Mutating a nanobody against a bacterial sulfurtransferase

The surface this nanobody covers is largely helical, with exposed hydrophobic side chains lying beside a polar, partly charged patch that runs into a loop. It belongs to a sulfurtransferase from Flavobacteriales. All structures and outcomes here are computed predictions, and none has been tested experimentally.

Target sequence: MKATIIDVRTVEEFKQSSVQGSLNIPVQEIVQHAEEIKNMEGPIIFCCKSGHRSGLATDYFKGLGVDCSNGGSWLDLM

Starting binder: EVQLVESGGGLVRAGGSLRLSCAASLRTSSITISFMGWFRQDPGKEREFVAAISLSSDATSYPDSVKGRFTISKDNARNAVYLQMNNLKPEDTAVYYCAVLGNDSDDDDYYYYWGQGTQVTVSS

Co-folded model of the target and the binder:
Amino acid sequence: MKATIIDVRTVEEFKQSSVQGSLNIPVQEIVQHAEEIKNMEGPIIFCCKSGHRSGLATDYFKGLGVDCSNGGSWLDLM
Amino acid sequence: EVQLVESGGGLVRAGGSLRLSCAASLRTSSITISFMGWFRQDPGKEREFVAAISLSSDATSYPDSVKGRFTISKDNARNAVYLQMNNLKPEDTAVYYCAVLGNDSDDDDYYYYWGQGTQVTVSS
Repeated sequence: MKATIIDVRTVEEFKQSSVQGSLNIPVQEIVQHAEEIKNMEGPIIFCCKSGHRSGLATDYFKGLGVDCSNGGSWLDLM
Repeated sequence: EVQLVESGGGLVRAGGSLRLSCAASLRTSSITISFMGWFRQDPGKEREFVAAISLSSDATSYPDSVKGRFTISKDNARNAVYLQMNNLKPEDTAVYYCAVLGNDSDDDDYYYYWGQGTQVTVSS
């Protein structure tokens, strides 16, 4: 089962280094992308530097019925 | 470290209003709160996002279910955020949780904190 990885760090952090193939949607912009994220296939894994931003994103999208989880640090998904 | 104290919940009739408060106590001077918001949870359901405010940019965010009825605001001097809930409906009944995202300059990272919750009950 393929999972989509969404990195909720800043654009600057993502550009410096990130998981290959992951998408960058900074945590401040997740509401604007909600419909896009709800329509994605497969489970979604949110990540960030240490799991805190991705924890907020996970709580938000789980509350909207999205199949998602908190993957913690982007380093743990490489 | 951040401690969150929620208040303002209670019982109200449909159509009524409540104002929730969340005050954040910062244990160190290195933490800047950059996000404060509210979630709610019905028994047996996942938490639902209710409102957020970016303290650095003042941007606000609401899902459609509460847009136009709920307003989040902040008080920088008190490290507090408020949720004004107007035209309350029985389906707004839930435990409301305050959540914050803090940027710690000592660690150069963000930390997600949330409280114990406050009960809001809207009777028909």

Numbering is sequential along each chain and follows no antibody scheme. At the outset, the binder's Phe35, in CDR1, rests on the target's Gln28 and Leu56, while framework Phe49 covers the target's Val31 and Tyr60. CDR3, including Leu101 and Asp108 through Tyr112, lies along the target from Lys49 to Asp59. Every mutation is in the binder, and each mutant is built on and compared with the incumbent, the best design so far.

If F35I/L101I were made, binding would probably be severely compromised. Phe35 normally touches the target's Gln28 and Leu56, and CDR3's Leu101 its Arg53. Both replacements are hydrophobic, yet no reliable complex emerges. Shape may matter here, since isoleucine branches close to the backbone.

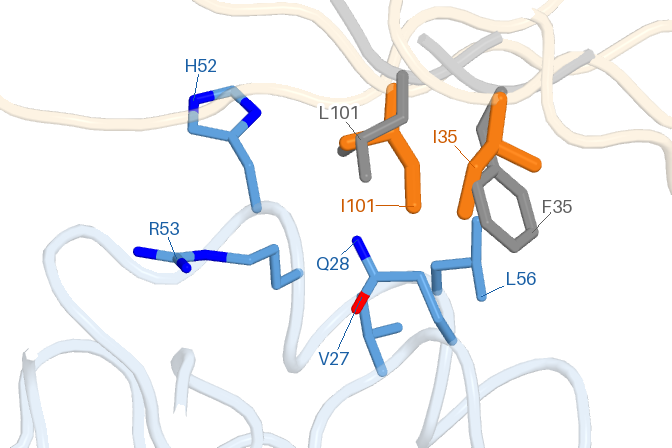
F35I/L101I overlaid on the earlier pose near the target's Gln28, Arg53 and Leu56, with old side chains gray, new ones orange and target residues blue. These views use one predicted model apiece and draw its polar contacts as dashes; the text counts only contacts that most of the models share.

The F35G/Y110L variant should bind far less tightly than the incumbent. Glycine removes the Phe35 ring, and leucine replaces the CDR3 tyrosine lying against the target's Arg53. The model cannot place this mutant with confidence, perhaps because both flat packing surfaces are gone.

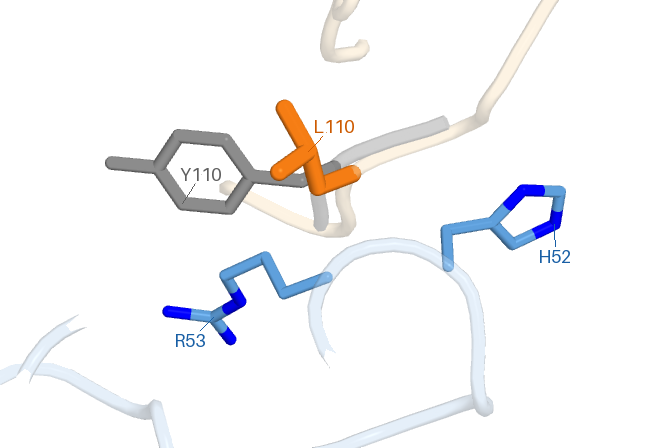
Y110L overlaid on the earlier pose beside the target's His52 and Arg53.

If the binder takes on Y110F/Y112F, its engagement will likely be greatly impaired. Only the hydroxyls are removed, but the pose becomes uncertain. In the incumbent, Tyr112 lies across the target's His52, Gly55, Leu56 and Asp59, hydrogen bonding to Asp59 and, through a backbone interaction, to His52. Phenylalanine cannot make the Asp59 bond, a plausible cost, though Y110F may contribute.

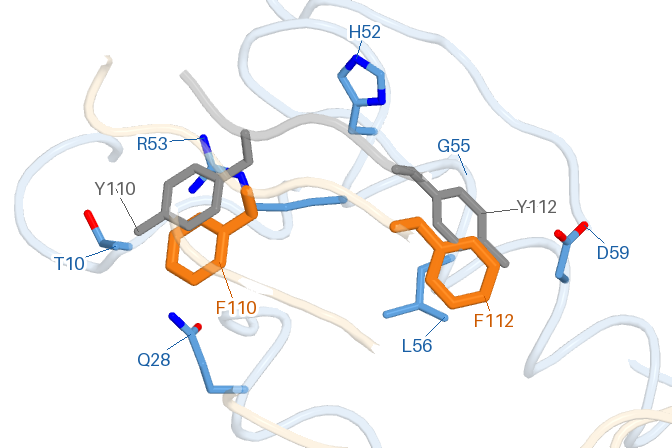
Y110F/Y112F with the target's His52, Arg53, Leu56 and Asp59.

Next comes D108L/Y112H, probably looser than the incumbent. The binder's Asp108 has a backbone hydrogen bond with the target's Lys49, and leucine puts a greasy group in that polar setting. Histidine can donate a hydrogen bond but is shorter than tyrosine and may not reach the target's Asp59. With no dependable pose, these remain inferences.

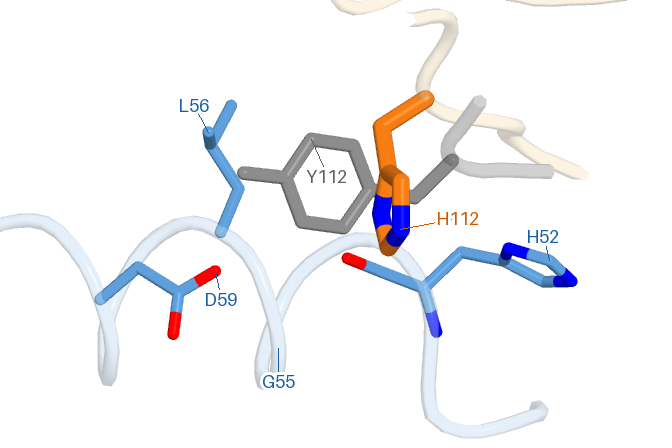
Y112H near the target's His52, Gly55, Leu56 and Asp59.

The L101R/Y112K form is predicted to grip the target much less tightly, and it has no convincing docked position. Arginine would bring positive charge to where Leu101 meets the target's Arg53. Lysine might pair with the target's Asp59, but it lacks the broad ring of Tyr112.

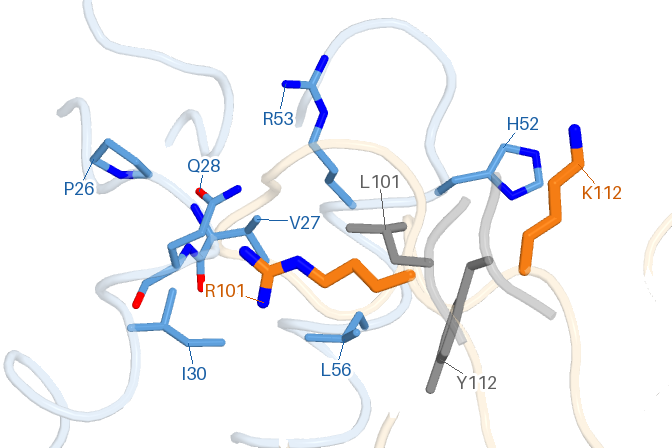
L101R/Y112K overlaid on the earlier pose near the target's Val27, His52, Arg53 and Leu56.

F35W/Y110R, within the binding region, is expected to disfavor binding. Tryptophan enlarges the ring over the target's Gln28 and Leu56, while arginine replaces the tyrosine beside its Arg53. Crowding or charge repulsion could be responsible, but the pose is too uncertain to say. The starting design remains the incumbent.

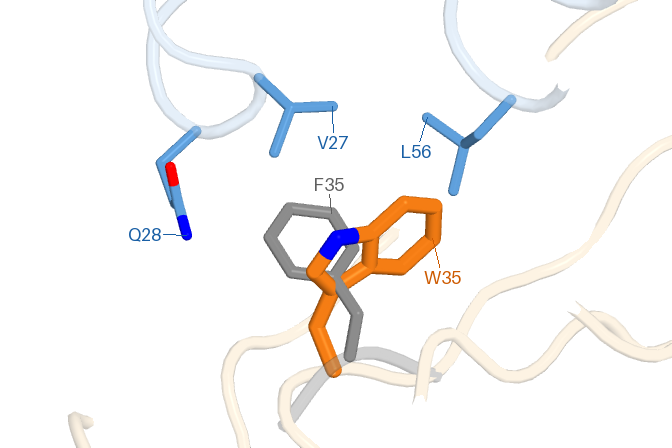
F35W overlaid on the earlier pose by the target's Val27, Gln28 and Leu56.

If A52V/G102A were made, binding would probably be improved. Neither original residue touches the target steadily. Val52, in CDR2, now reaches the target's Tyr60, while CDR3's Ala102 still makes no lasting contact. The interface also shifts: Phe35 gains the target's Val27, and Phe49 its Gly63 and Leu64, while framework Phe39, Glu46 and Arg47 release its Tyr60, Lys62 and Gly63, respectively. Better hydrophobic packing is a reasonable explanation, although alanine could also steady the loop. This becomes the incumbent.

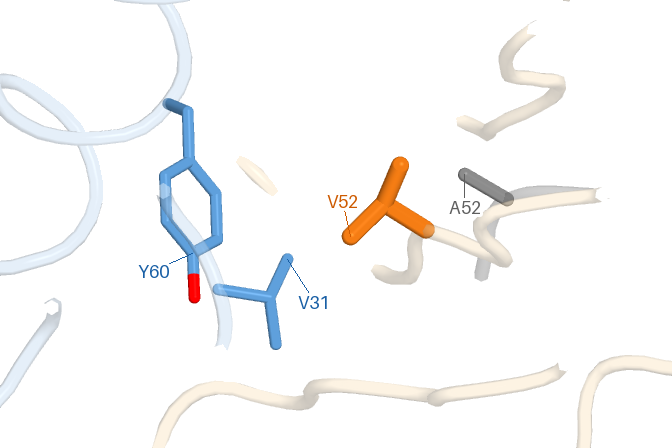
A52V with the target's Val31 and Tyr60.

The S56I/Y110S variant should bind less tightly than the incumbent. CDR2 position 56 only grazes the target's Gln28, before and after. Tyr110 has a hydrogen bond to Gln28 in the incumbent; serine keeps contact with the target's Arg53 but loses that bond, presumably for lack of reach.

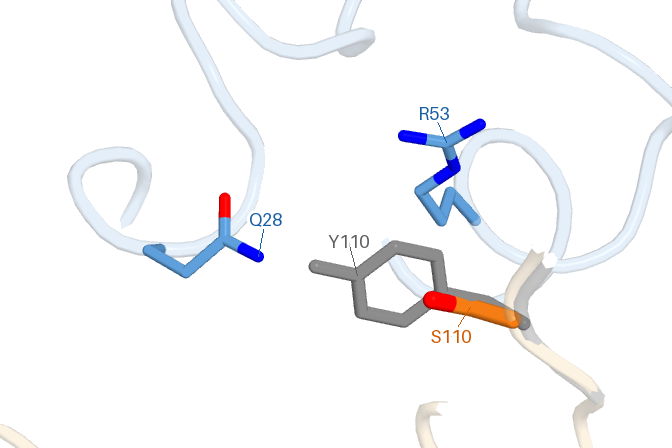
Y110S with the target's Gln28 and Arg53.

If the binder takes on S34V/T60L, its engagement will likely be enhanced. Valine in CDR1 begins to brush the target's Gln28, and leucine in CDR2 skims its Val31, just as threonine did. Both replace polar side chains with hydrophobic ones, but such faint contacts do not explain the gain. Both mutations are carried forward.

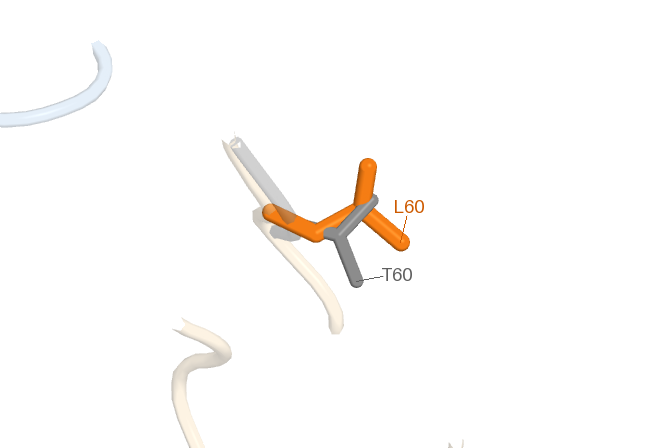
T60L, with no target residue close enough to be drawn.

Consider F35V/Y111D, probably far looser than the incumbent. Where Phe35 spans the target's Val27, Gln28 and Leu56, valine reaches only Leu56. CDR3's Tyr111 lies against the target's His52, which aspartate scarcely meets. A new contact between the binder's Ala59 and the target's Gln32 apparently cannot offset the lost aromatic packing.

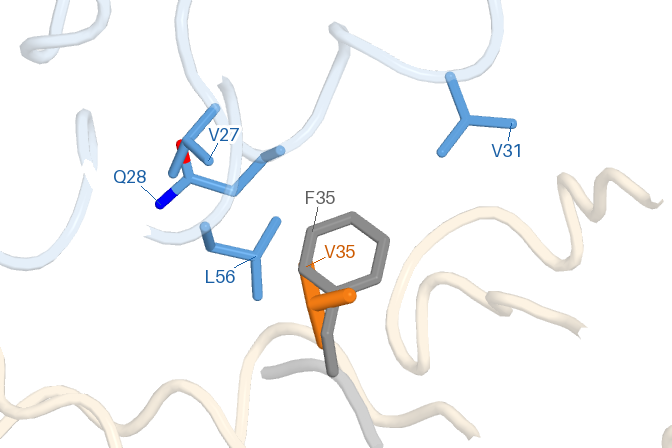
F35V with the target's Val27, Gln28, Val31 and Leu56.

The D107P/Y112W form is predicted to hold the target much more weakly, with no trustworthy pose. Asp107 only brushes the target's Lys49, but proline could distort CDR3. Tryptophan is bulkier than Tyr112 and carries its hydrogen bond donor elsewhere, so it may fit poorly against the target's Gly55 and Asp59.

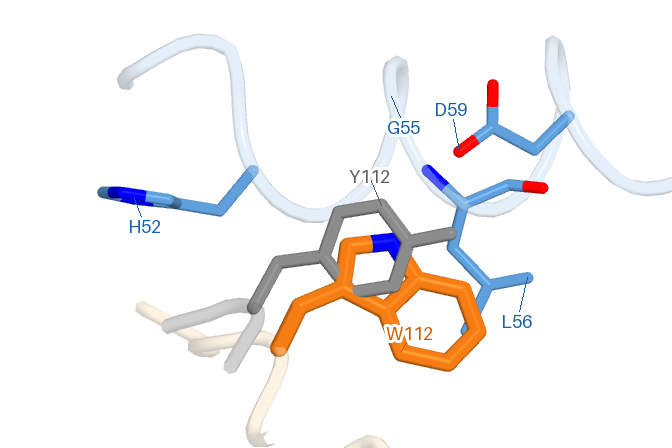
Y112W near the target's His52, Gly55, Leu56 and Asp59.

L101F/Y112V is expected to strongly disfavor binding. Phe101 keeps the contacts that leucine has in the incumbent, with the target's Val27, Arg53 and Leu56. Val112, however, retains only Leu56 and loses the hydrogen bonds to His52 and Asp59. The binder's Phe35 and Tyr110 gain contacts, but its Asp108 and Asp109 slip from the target's Lys49, and its Arg47 loses a salt bridge to Asp59. The pattern suggests that Tyr112 anchors the loop.

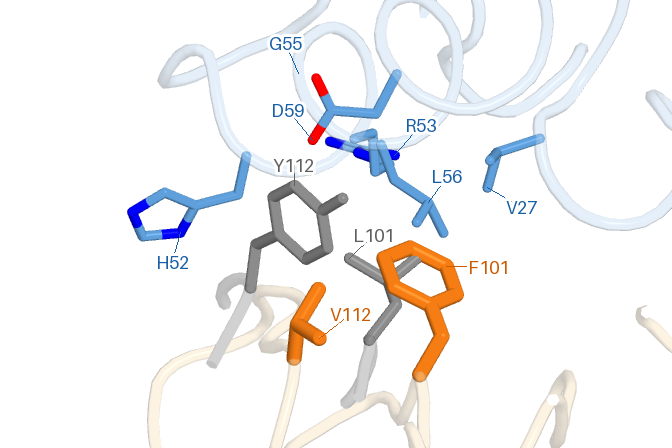
L101F/Y112V with the target's Val27, His52, Arg53, Leu56 and Asp59.

If F35W/D109T were made, binding would probably be about unchanged. Trp35 hydrogen bonds to the backbone of the target's Val27 and covers Gln28, Val31 and Leu56. Thr109 gives up everything aspartate does: packing against the target's Lys49, a hydrogen bond to Ser50 and a salt bridge to Arg53. Neighboring Asp108 and Tyr111 also lose contacts, and Asp108 approaches the target's like-charged Glu13. Gains and losses may cancel, so tryptophan seems tolerable in this setting. The incumbent stays.

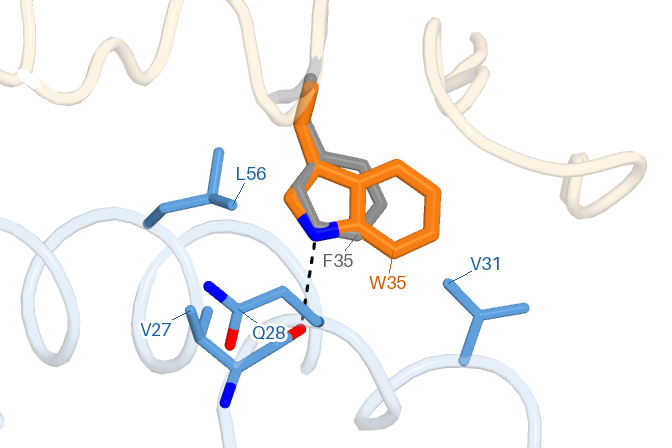
F35W with the target's Val27, Gln28, Val31 and Leu56.

The L60F/Y110R variant should bind far less tightly than the incumbent. Position 60 remains only marginally in touch with the target's Val31. Arg110 still lies against the target's Arg53, but now sets like charges together and forfeits tyrosine's hydrogen bond to Gln28. Both mutants containing Y110R fare poorly, which fits repulsion, though neither isolates it.

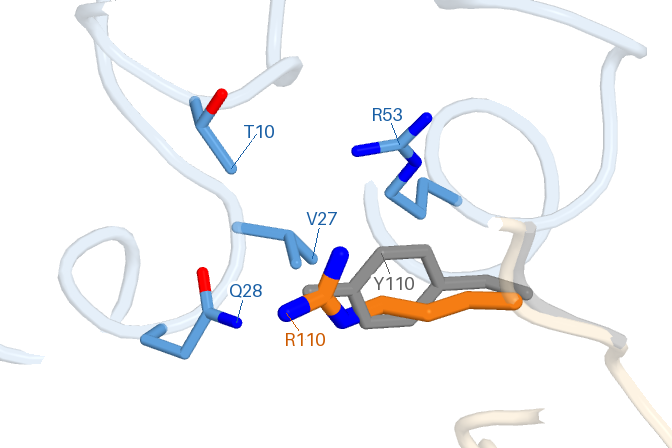
Y110R with the target's Gln28 and Arg53.

If the binder takes on T32I/S57G, its engagement will likely be strengthened. CDR1 position 32 has no steady contact either way, and glycine in CDR2 removes serine's light touch on the target's Gln32. The binder's Arg47 also loses its salt bridge to Asp59. These contacts cannot account for the gain, which might come from loop conformation. This mutant is the new incumbent.

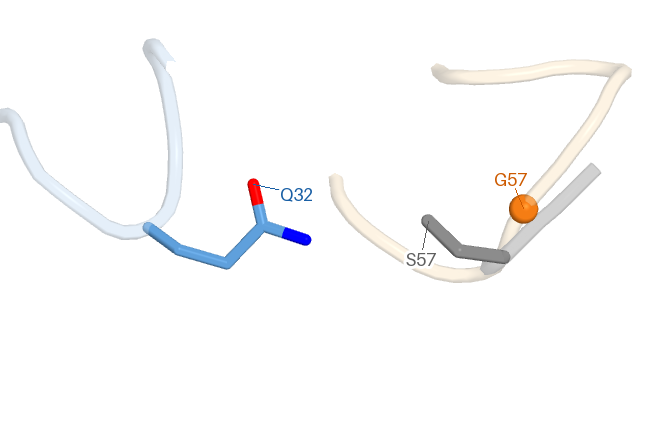
S57G beside the target's Gln32.

Now take V34L/A59Y, probably much looser than the incumbent. Leu34 presses more fully on the target's Gln28, and Tyr59, in CDR2, keeps alanine's contact with Val31 while adding packing and a hydrogen bond to Gln32. Arg47 regains the target's Asp59 and Leu101 its Leu56, yet Asp109 loses its salt bridge to Arg53. The added bulk may shift the binder; extra contacts do not guarantee a better fit.

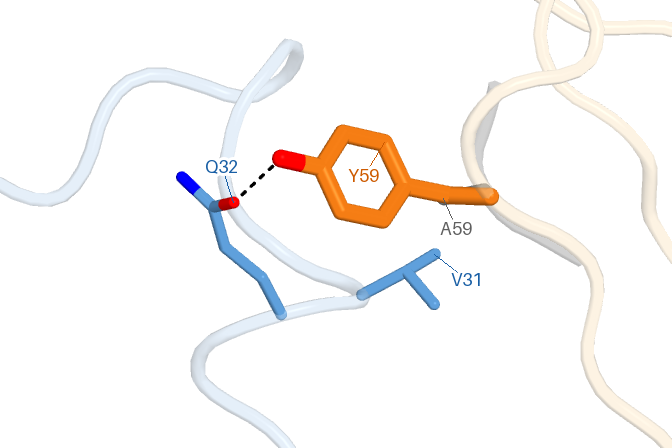
A59Y with the target's Val31 and Gln32.

The V34S/D109E form is predicted to grip less tightly. The restored Ser34 grazes the target's Gln28 as valine does. Glu109 keeps aspartate's contacts with the target's Lys49 and Ser50 but misses the Arg53 salt bridge. Leu101 gains the target's Leu56, while Tyr111 leaves His52. The longer acid may be misplaced, although undoing S34V could also matter.

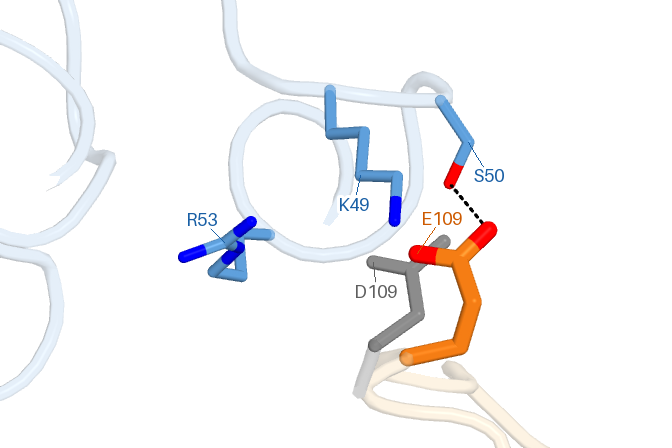
D109E with the target's Lys49, Ser50 and Arg53.

The best design overall carries T32I/S34V/A52V/S57G/T60L/G102A. It has a confidently modelled interface and is predicted to bind far better than the starting binder.

Final binder: EVQLVESGGGLVRAGGSLRLSCAASLRTSSIIIVFMGWFRQDPGKEREFVAVISLSGDALSYPDSVKGRFTISKDNARNAVYLQMNNLKPEDTAVYYCAVLANDSDDDDYYYYWGQGTQVTVSS

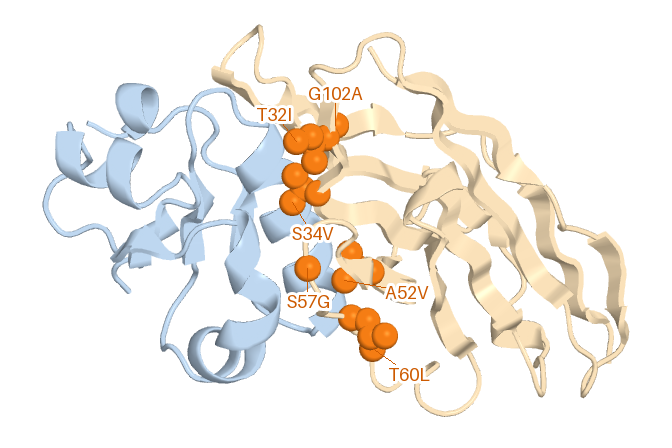
The final complex, with the target pale blue, the binder pale orange and side chains that differ from the start shown as orange spheres.

For this target, the predictions favor a large aromatic at binder position 35, over the target's Val27, Gln28, Val31 and Leu56, with Phe49 and Val52 covering its Tyr60. In CDR3 they favor Leu101 against the target's Val27 and Arg53, Tyr110 between Gln28 and Arg53, Tyr111 on His52, and Tyr112 reaching from His52 to Asp59. Aspartate suits position 109, beside the target's Ser50 and Arg53, though its loss is tolerated alongside Trp35. Because mutations come in pairs, each preference is an inference. The predictions argue against shrinking residue 35, replacing the contacting CDR3 tyrosines, placing positive charge near the target's Arg53, or enlarging residues 34 and 59 together. They favor keeping the central contacts and making modest, mostly hydrophobic changes around them.